User: The target is UPF0102 protein SAMN05216289_12260, from Pseudomonadota.

Target sequence: MRSTGALFEDIALAHAQRDGLQLIARNFNCRFGELDLVMRDRDVVVFLEVRYRRSQGFGGGLDSVSAAKRDRLSKAASLFLQANPALGRQPCRFDVMAIGGTPDSPSIDWRRNAFDTQ

Starting minibinder: SELKKLEKDIKQVKKEIRKLYKKYKKVKDKNSKEAKKLRSQITVQISYLLLLQREYRRAKRKQ

Here is the predicted structure of the unmutated complex.
């Protein structure tokens, strides 16, 4: 796990947990890629993509997740659910949490239902 | 005053975060117990900072 990435993932996890989400898994790897955080929001499985926002100036918002990335995330999510059958019949969603700034002056931008997979 | 106390607490928490982050950057093995402990300490302080900043904004609106 990369030094900066590990800290930002920990910040995202703590922020999501403060909002009431529960951790199911982190850093799930498969042939299609990686799922950063898999969380539970009541009966909904949340695939939470954590991004570090490089912008330091005006307009520093969430970056769109490309179509190629959305496809990879969708496929990885399907494999995760197949590996965890108890979760497979629950609704799911994809969230993006962009974290920027410095650790002592952080900005967190959490977009729920950031994209549809079908 | 409430605002003055919050400003002092915010400054102190930011200072602690900077100190912890400097230590964290020096740790070579980011999977070590030391690194994990520092990340935990940093995230706790960040959560407290965000709470203090929320309280500051609330107190500022009352003036």
């Amino acid at each position: 796990m990369r030094s900066t990435g590990a800290l930002f993932e920990d910040i995202a996890l703590a922020h999501a947990q403060r909002d009431g989400l529960q951790l199911i898994a982190r850093n799930f790897n498969c042939r299609f890629g990686e799922l950063d955080l898999v969380m539970r929001d009541r009966d909904v499985v949340v695939f939470l993509e954590v991004r570090y926002r490089r912008s330091q100036g005006f307009g520093g918002g969430l970056d769109s997740v490309s179509a190629a990335k959305r496809d990879r995330l969708s496929k990885a999510a399907s494999l995760f659910l197949q590996a965890n059958p108890a979760l497979g019949r629950q609704p799911c969603r994809f969230d993006v949490m962009a974290i920027g700034g410095t650790p002592d002056s952080p900005s967190i931008d959490w977009r729920r239902n950031a994209f549809d997979t079908q | 005053s409430e605002l003055k106390k919050l400003e002092k607490d915010i400054k102190q928490v930011k200072k602690e975060i900077r100190k912890l982050y400097k230590k964290y950057k020096k740790v070579k093995d980011k999977n070590s117990k030391e690194a994990k402990k520092l990340r935990s300490q940093i995230t706790v302080q960040i959560s407290y900072l965000l709470l203090l900043q929320r309280e500051y904004r609330r107190a500022k609106r009352k003036q």

Expert: Every structure and binding outcome here is computed, not measured.

User: Taking the starting binder as the template, is its R18K mutant worth pursuing for predicted binding?

Expert: No, it is predicted to bind worse. Arg18, on the binder's first helix, rests against target Asp104 and forms a salt bridge with it. Lysine keeps the positive charge and both interactions, so the contacts alone don't explain the drop. Arginine's broad guanidinium group may simply pair better with this carboxylate.

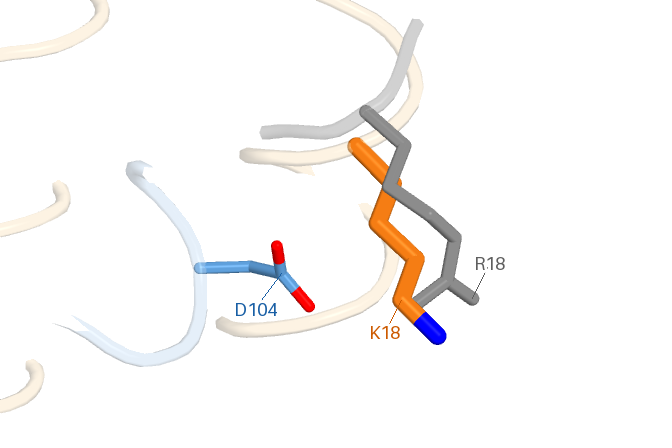
R18K beside target Asp104, with the old side chain in gray, the new one in orange and the target in blue. Here and below, any dashes link polar atoms that lie close in one sampled model; a bond that most other predictions lack is treated as absent in the text.

User: Do R18H, R39E and I46V together compromise modelled binding relative to the template?

Expert: Yes, severely, and no reliable bound arrangement is predicted. In the template, Arg18 pairs with target Asp104. On the second helix, Arg39 forms a salt bridge with target Asp10, and Ile46 contacts target Ile11 and Pro103. Histidine is mostly neutral, and glutamate would put a negative charge near Asp10, so both salt bridges are probably lost. This mutant can't separate the effects of the three mutations.

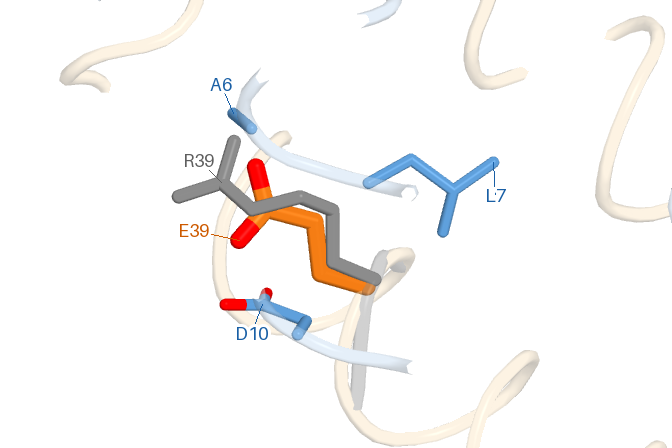
R39E overlaid on the template's pose, with target Ala6, Leu7 and Asp10.

User: If we make I17S, do we lose predicted affinity?

Expert: Yes, computed affinity falls. Ile17, on the first helix, lies against the target loop containing Pro103 and Asp104. With serine there, the binder's placement becomes uncertain. A small polar side chain probably can't supply the nonpolar surface that isoleucine offers the proline ring.

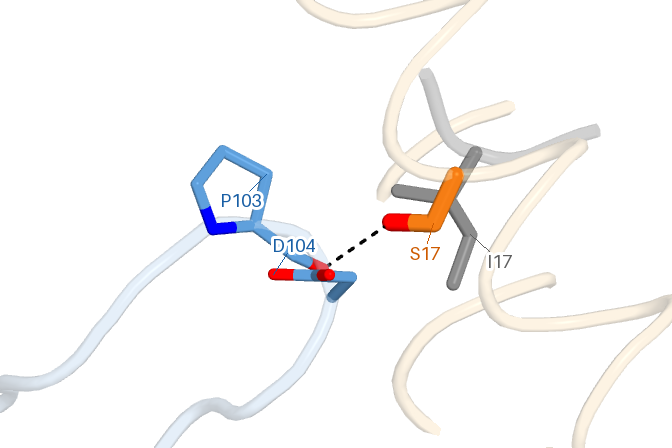
I17S with target Pro103 and Asp104.

User: Does T43V weaken or strengthen modelled binding?

Expert: It strengthens predicted binding, so this mutant becomes the template. Thr43, on the second helix, sits against target Asp10 and Ile11, and valine keeps the same partners. The two side chains have nearly the same shape, but valine has a methyl in place of the hydroxyl, which plausibly suits the hydrophobic Ile11 better.

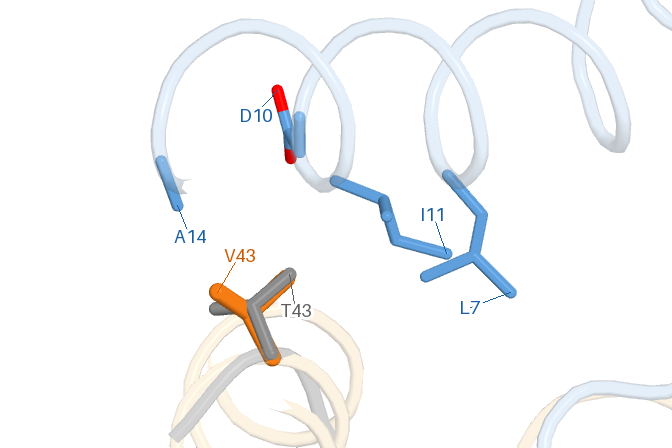
T43V with target Leu7, Asp10, Ile11 and Ala14.

User: Does the I17L mutant represent an improvement in predicted binding?

Expert: No, the prediction is a large regression. Where Ile17 fits against target Pro103 and Asp104, leucine only grazes them. Contacts also shift along the second helix: binder Ile46 trades target Pro103 for Pro106, binder Leu49 also meets Pro106, and binder Ser47 reaches the target's Arg18. Leucine matches isoleucine in size and is similarly hydrophobic, so the branching at position 17 seems to matter for how the binder seats.

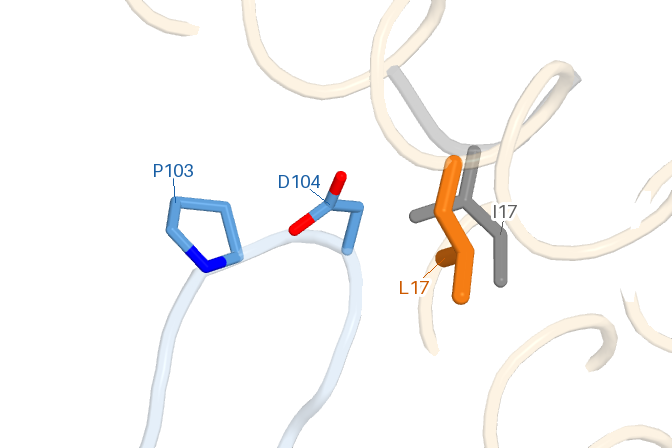
I17L with target Pro103 and Asp104.

User: Is the mutant combining K14A, I17K and R39Y worth pursuing?

Expert: No, it is expected to bind far worse, and it finds no convincing position on the target. In the template, Lys14 on the first helix touches target Asp104, Ile17 covers the same loop, and Arg39 pairs with target Asp10. The mutations shorten the first side chain, add charge to the second and remove it from the third. Any of these could contribute.

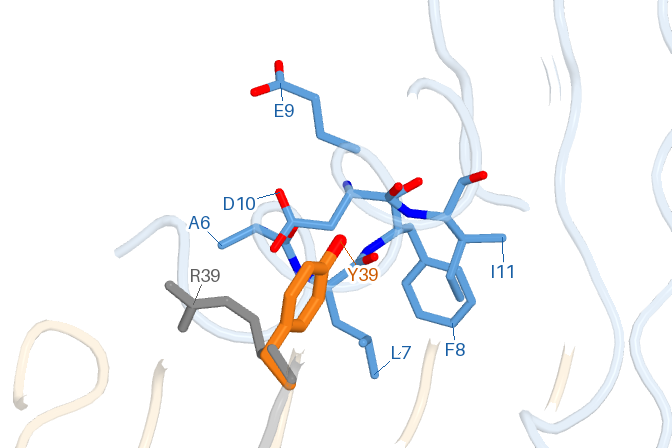
R39Y from the triple mutant, overlaid on the template's pose, with target residues Ala6 through Ile11.

User: Does K14R compromise computed binding relative to the template?

Expert: No, it roughly matches the template in the prediction. Arginine keeps lysine's contact with target Asp104 and adds both a salt bridge and a hydrogen bond to that residue's backbone. These bring no clear gain, perhaps because the cost of shedding water and ordering a flexible side chain offsets them. The template keeps Lys14.

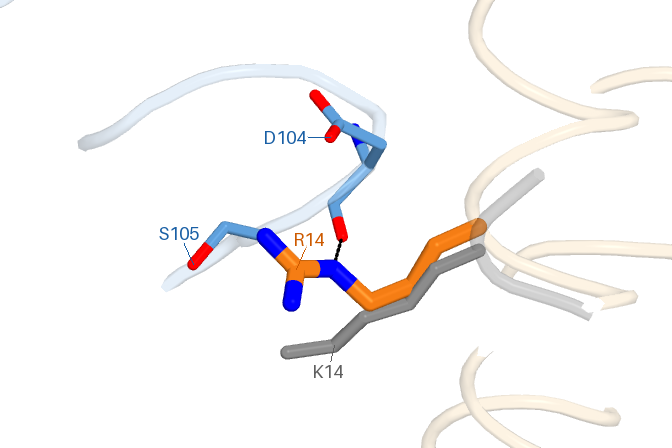
K14R with target Asp104 and Ser105.

User: If we make R39Y alone, do we lose modelled affinity?

Expert: Yes, predicted affinity falls sharply, and the complex is no longer well defined. Binder Arg39 does two jobs, lying along target Ala6 and Leu7 while its charged tip pairs with Asp10. Tyrosine's neutral, rigid ring probably can't do both. This mutation is damaging enough by itself, though that doesn't clear K14A or I17K in the earlier combination.

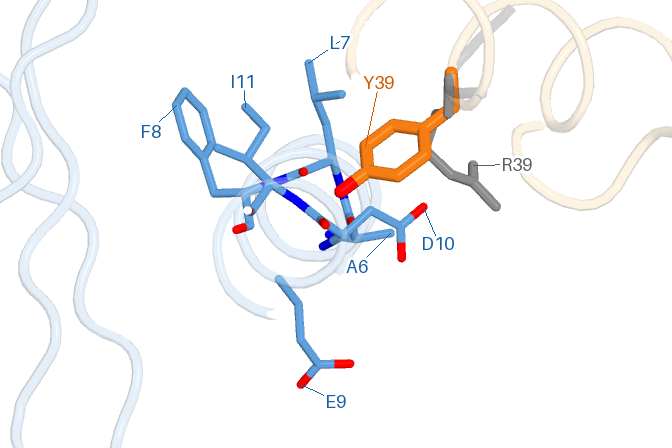
R39Y overlaid on the template's pose, with target residues Ala6 through Ile11.

User: Do R39H, L50K and L51I together weaken or strengthen predicted binding?

Expert: They weaken it greatly in the prediction, leaving no dependable binding mode. Histidine lacks the reach and steady charge that Arg39 brings to target Asp10. Farther along the second helix, the template's Leu50 only brushes target His15, Pro106 and Ile108, and Leu51 scarcely reaches target Arg18. Losing Arg39 is a likely cause, given R39Y, but the other two mutations could also play a part.

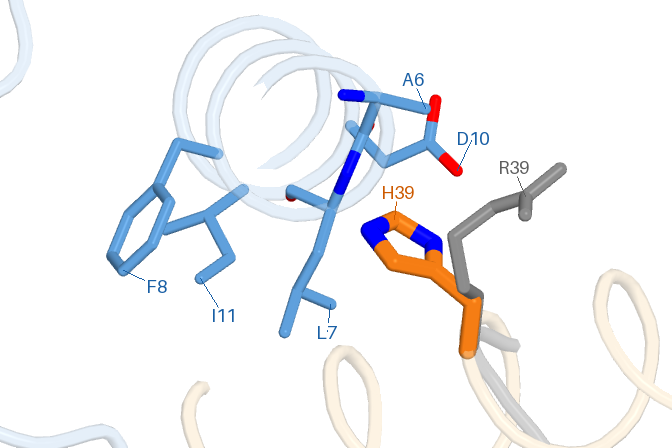
R39H overlaid on the template's pose, with target Ala6, Leu7, Phe8, Asp10 and Ile11.

User: Does the mutant with D9L, S47M and L51M represent an improvement in modelled binding?

Expert: Yes, it is a predicted improvement, and all three mutations join T43V in the template. Ser47, on the second helix, hardly reaches target Arg18, whereas the longer Met47 settles against Ala14 and His15 on the target helix. Binder position 9, on the first helix, has no consistent target contact before or after, and Met51 skims target Arg18 just as leucine does. The added packing at position 47 is the most plausible explanation, although this mutant doesn't isolate it.

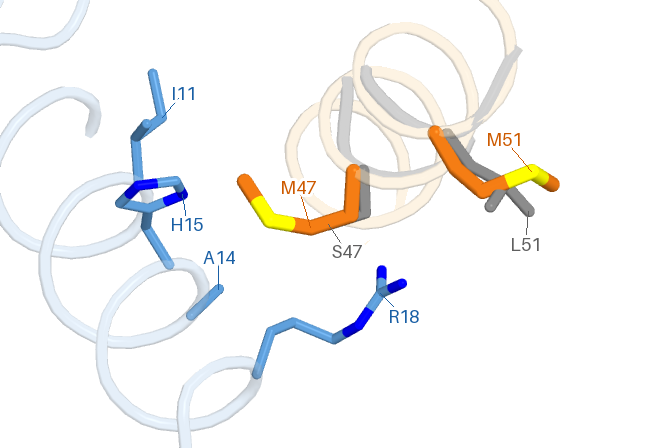
S47M and L51M with target Ile11, Ala14, His15 and Arg18.

User: Is the Y24Q mutant worth pursuing for predicted binding?

Expert: No, its computed binding is much worse. Tyr24, on the first helix, forms a hydrogen bond to the backbone of target Ser3, and the mutant can't be placed with any certainty. Glutamine can form hydrogen bonds too, but it is shorter and more flexible, so the tyrosine ring may be needed to hold a polar group at the proper distance.

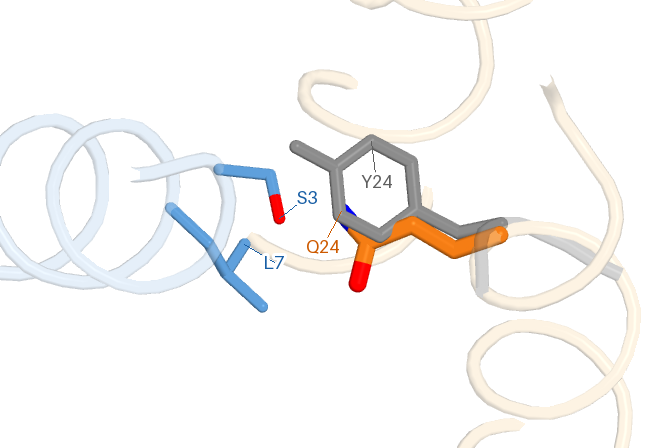
Y24Q overlaid on the template's pose, with target Ser3 and Leu7.

User: Do Y21I, Y24S and K30N together compromise modelled binding relative to the template?

Expert: Yes, predicted binding suffers badly, with no trustworthy arrangement of the two chains. In the template, Tyr21 on the first helix spans target Leu7 and Pro103, Tyr24 bonds to the backbone of target Ser3, and Lys30 in the binder's loop also touches Ser3. Each replacement is shorter, so this end of the binder may no longer reach its partners. Y24Q suggests that losing Tyr24 could be enough, and the roles of the other two remain unresolved.

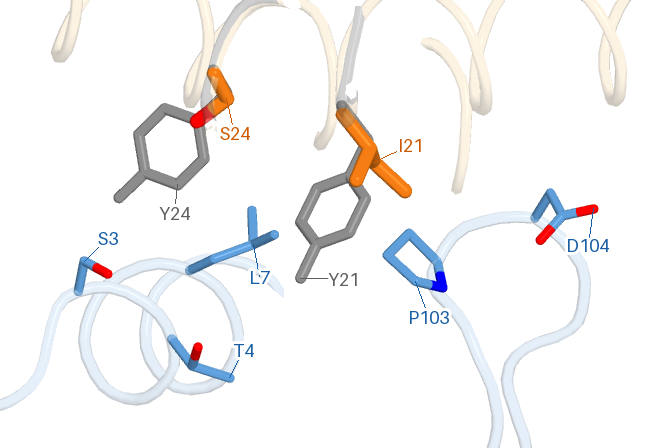
Y21I and Y24S overlaid on the template's pose, with target Ser3, Thr4, Leu7, Pro103 and Asp104.

User: If we make R39I, do we lose predicted affinity?

Expert: Yes, expected affinity drops steeply, and the binder's position is again uncertain. Isoleucine could offer nonpolar surface to target Ala6 and Leu7, but it can't replace arginine's salt bridge to Asp10. Together with R39Y, this suggests that hydrophobic bulk is no substitute for a long, positively charged side chain here.

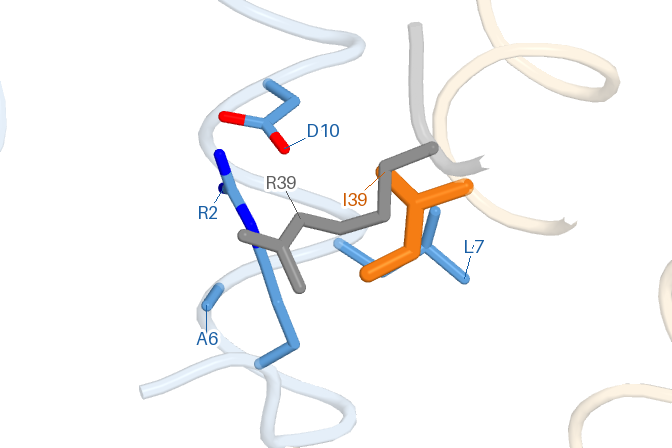
R39I with target Arg2, Ala6, Leu7 and Asp10.

User: Does V43M weaken or strengthen computed binding?

Expert: It greatly weakens predicted binding. Binder Val43 nestles against target Asp10 and Ile11, while methionine gives up both and contacts Ala14, a turn farther along the target helix. The spot appears to suit a compact, branched side chain like threonine or valine, and methionine is probably too long for it.

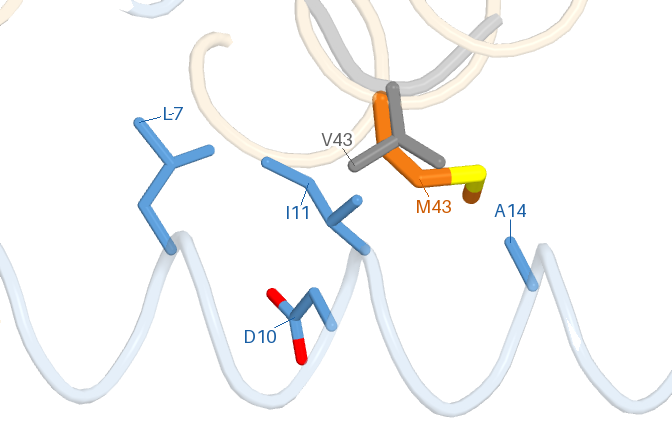
V43M with target Leu7, Asp10, Ile11 and Ala14.

User: Does the M47N mutant represent an improvement in predicted binding?

Expert: No, it is modelled as a major step back. Binder Met47 lies against target Ala14 and His15, which the shorter, polar asparagine only just reaches. Since nothing else is mutated, this supports the idea that a long nonpolar side chain at position 47 contributes to the earlier triple mutant's gain.

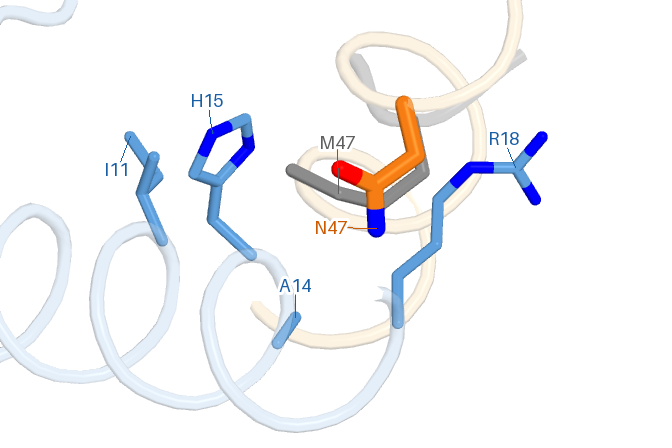
M47N with target Ile11, Ala14, His15 and Arg18.

User: Is I46V on its own worth pursuing?

Expert: Yes, it is predicted to bind better, and it enters the template. Valine keeps Ile46's contacts with target Ile11 and Pro103, so the contacts don't reveal why. Being one carbon smaller, it may fit more easily between the target's helix and loop. The result also suggests that the earlier loss with R18H, R39E and I46V comes from one or both of the other mutations, although the template differs.

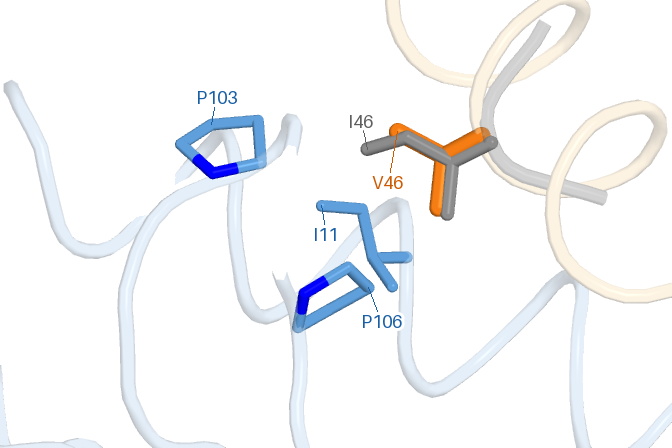
I46V with target Ile11, Pro103 and Pro106.

User: Which design is best overall?

Expert: The one carrying D9L, T43V, I46V, S47M and L51M. It is predicted to bind far better than the starting design, and its interface is modelled with confidence.

Final sequence: SELKKLEKLIKQVKKEIRKLYKKYKKVKDKNSKEAKKLRSQIVVQVMYLLMLQREYRRAKRKQ

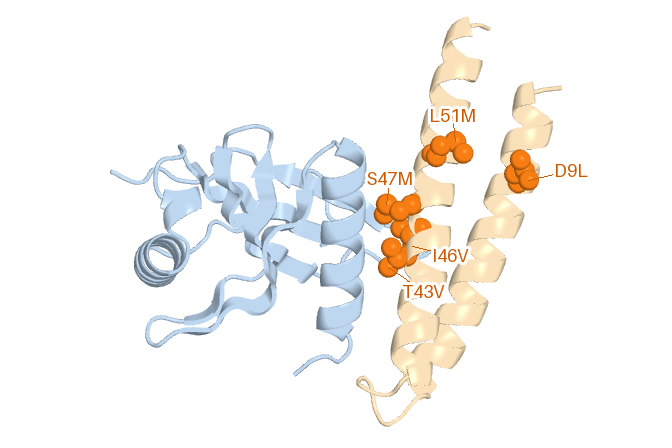
The final complex, with the target in pale blue, the binder in pale orange and the side chains that differ from the start as orange spheres.

User: What does this target want from a binder?

Expert: The predictions favor a closely fitted nonpolar center over target Leu7, Ile11 and Pro103. On the binder, that means isoleucine at 17 and compact valines at 43 and 46, with a long methionine at 47 extending the patch to target Ala14 and His15. Binder Tyr21 and Ile42 also line this center, though neither is tested alone.

Around it, they favor binder Arg39 paired with target Asp10, binder Arg18 paired with target Asp104, and binder Tyr24 reaching the backbone of target Ser3. Lysine and arginine serve about equally at binder position 14.

The predictions argue against replacing the binder's Arg18 or Arg39, shortening Tyr24 or Met47, lengthening Val43, or changing the shape of Ile17. Even swaps as conservative as R18K and I17L cost predicted affinity, so shape appears to matter alongside charge and hydrophobicity.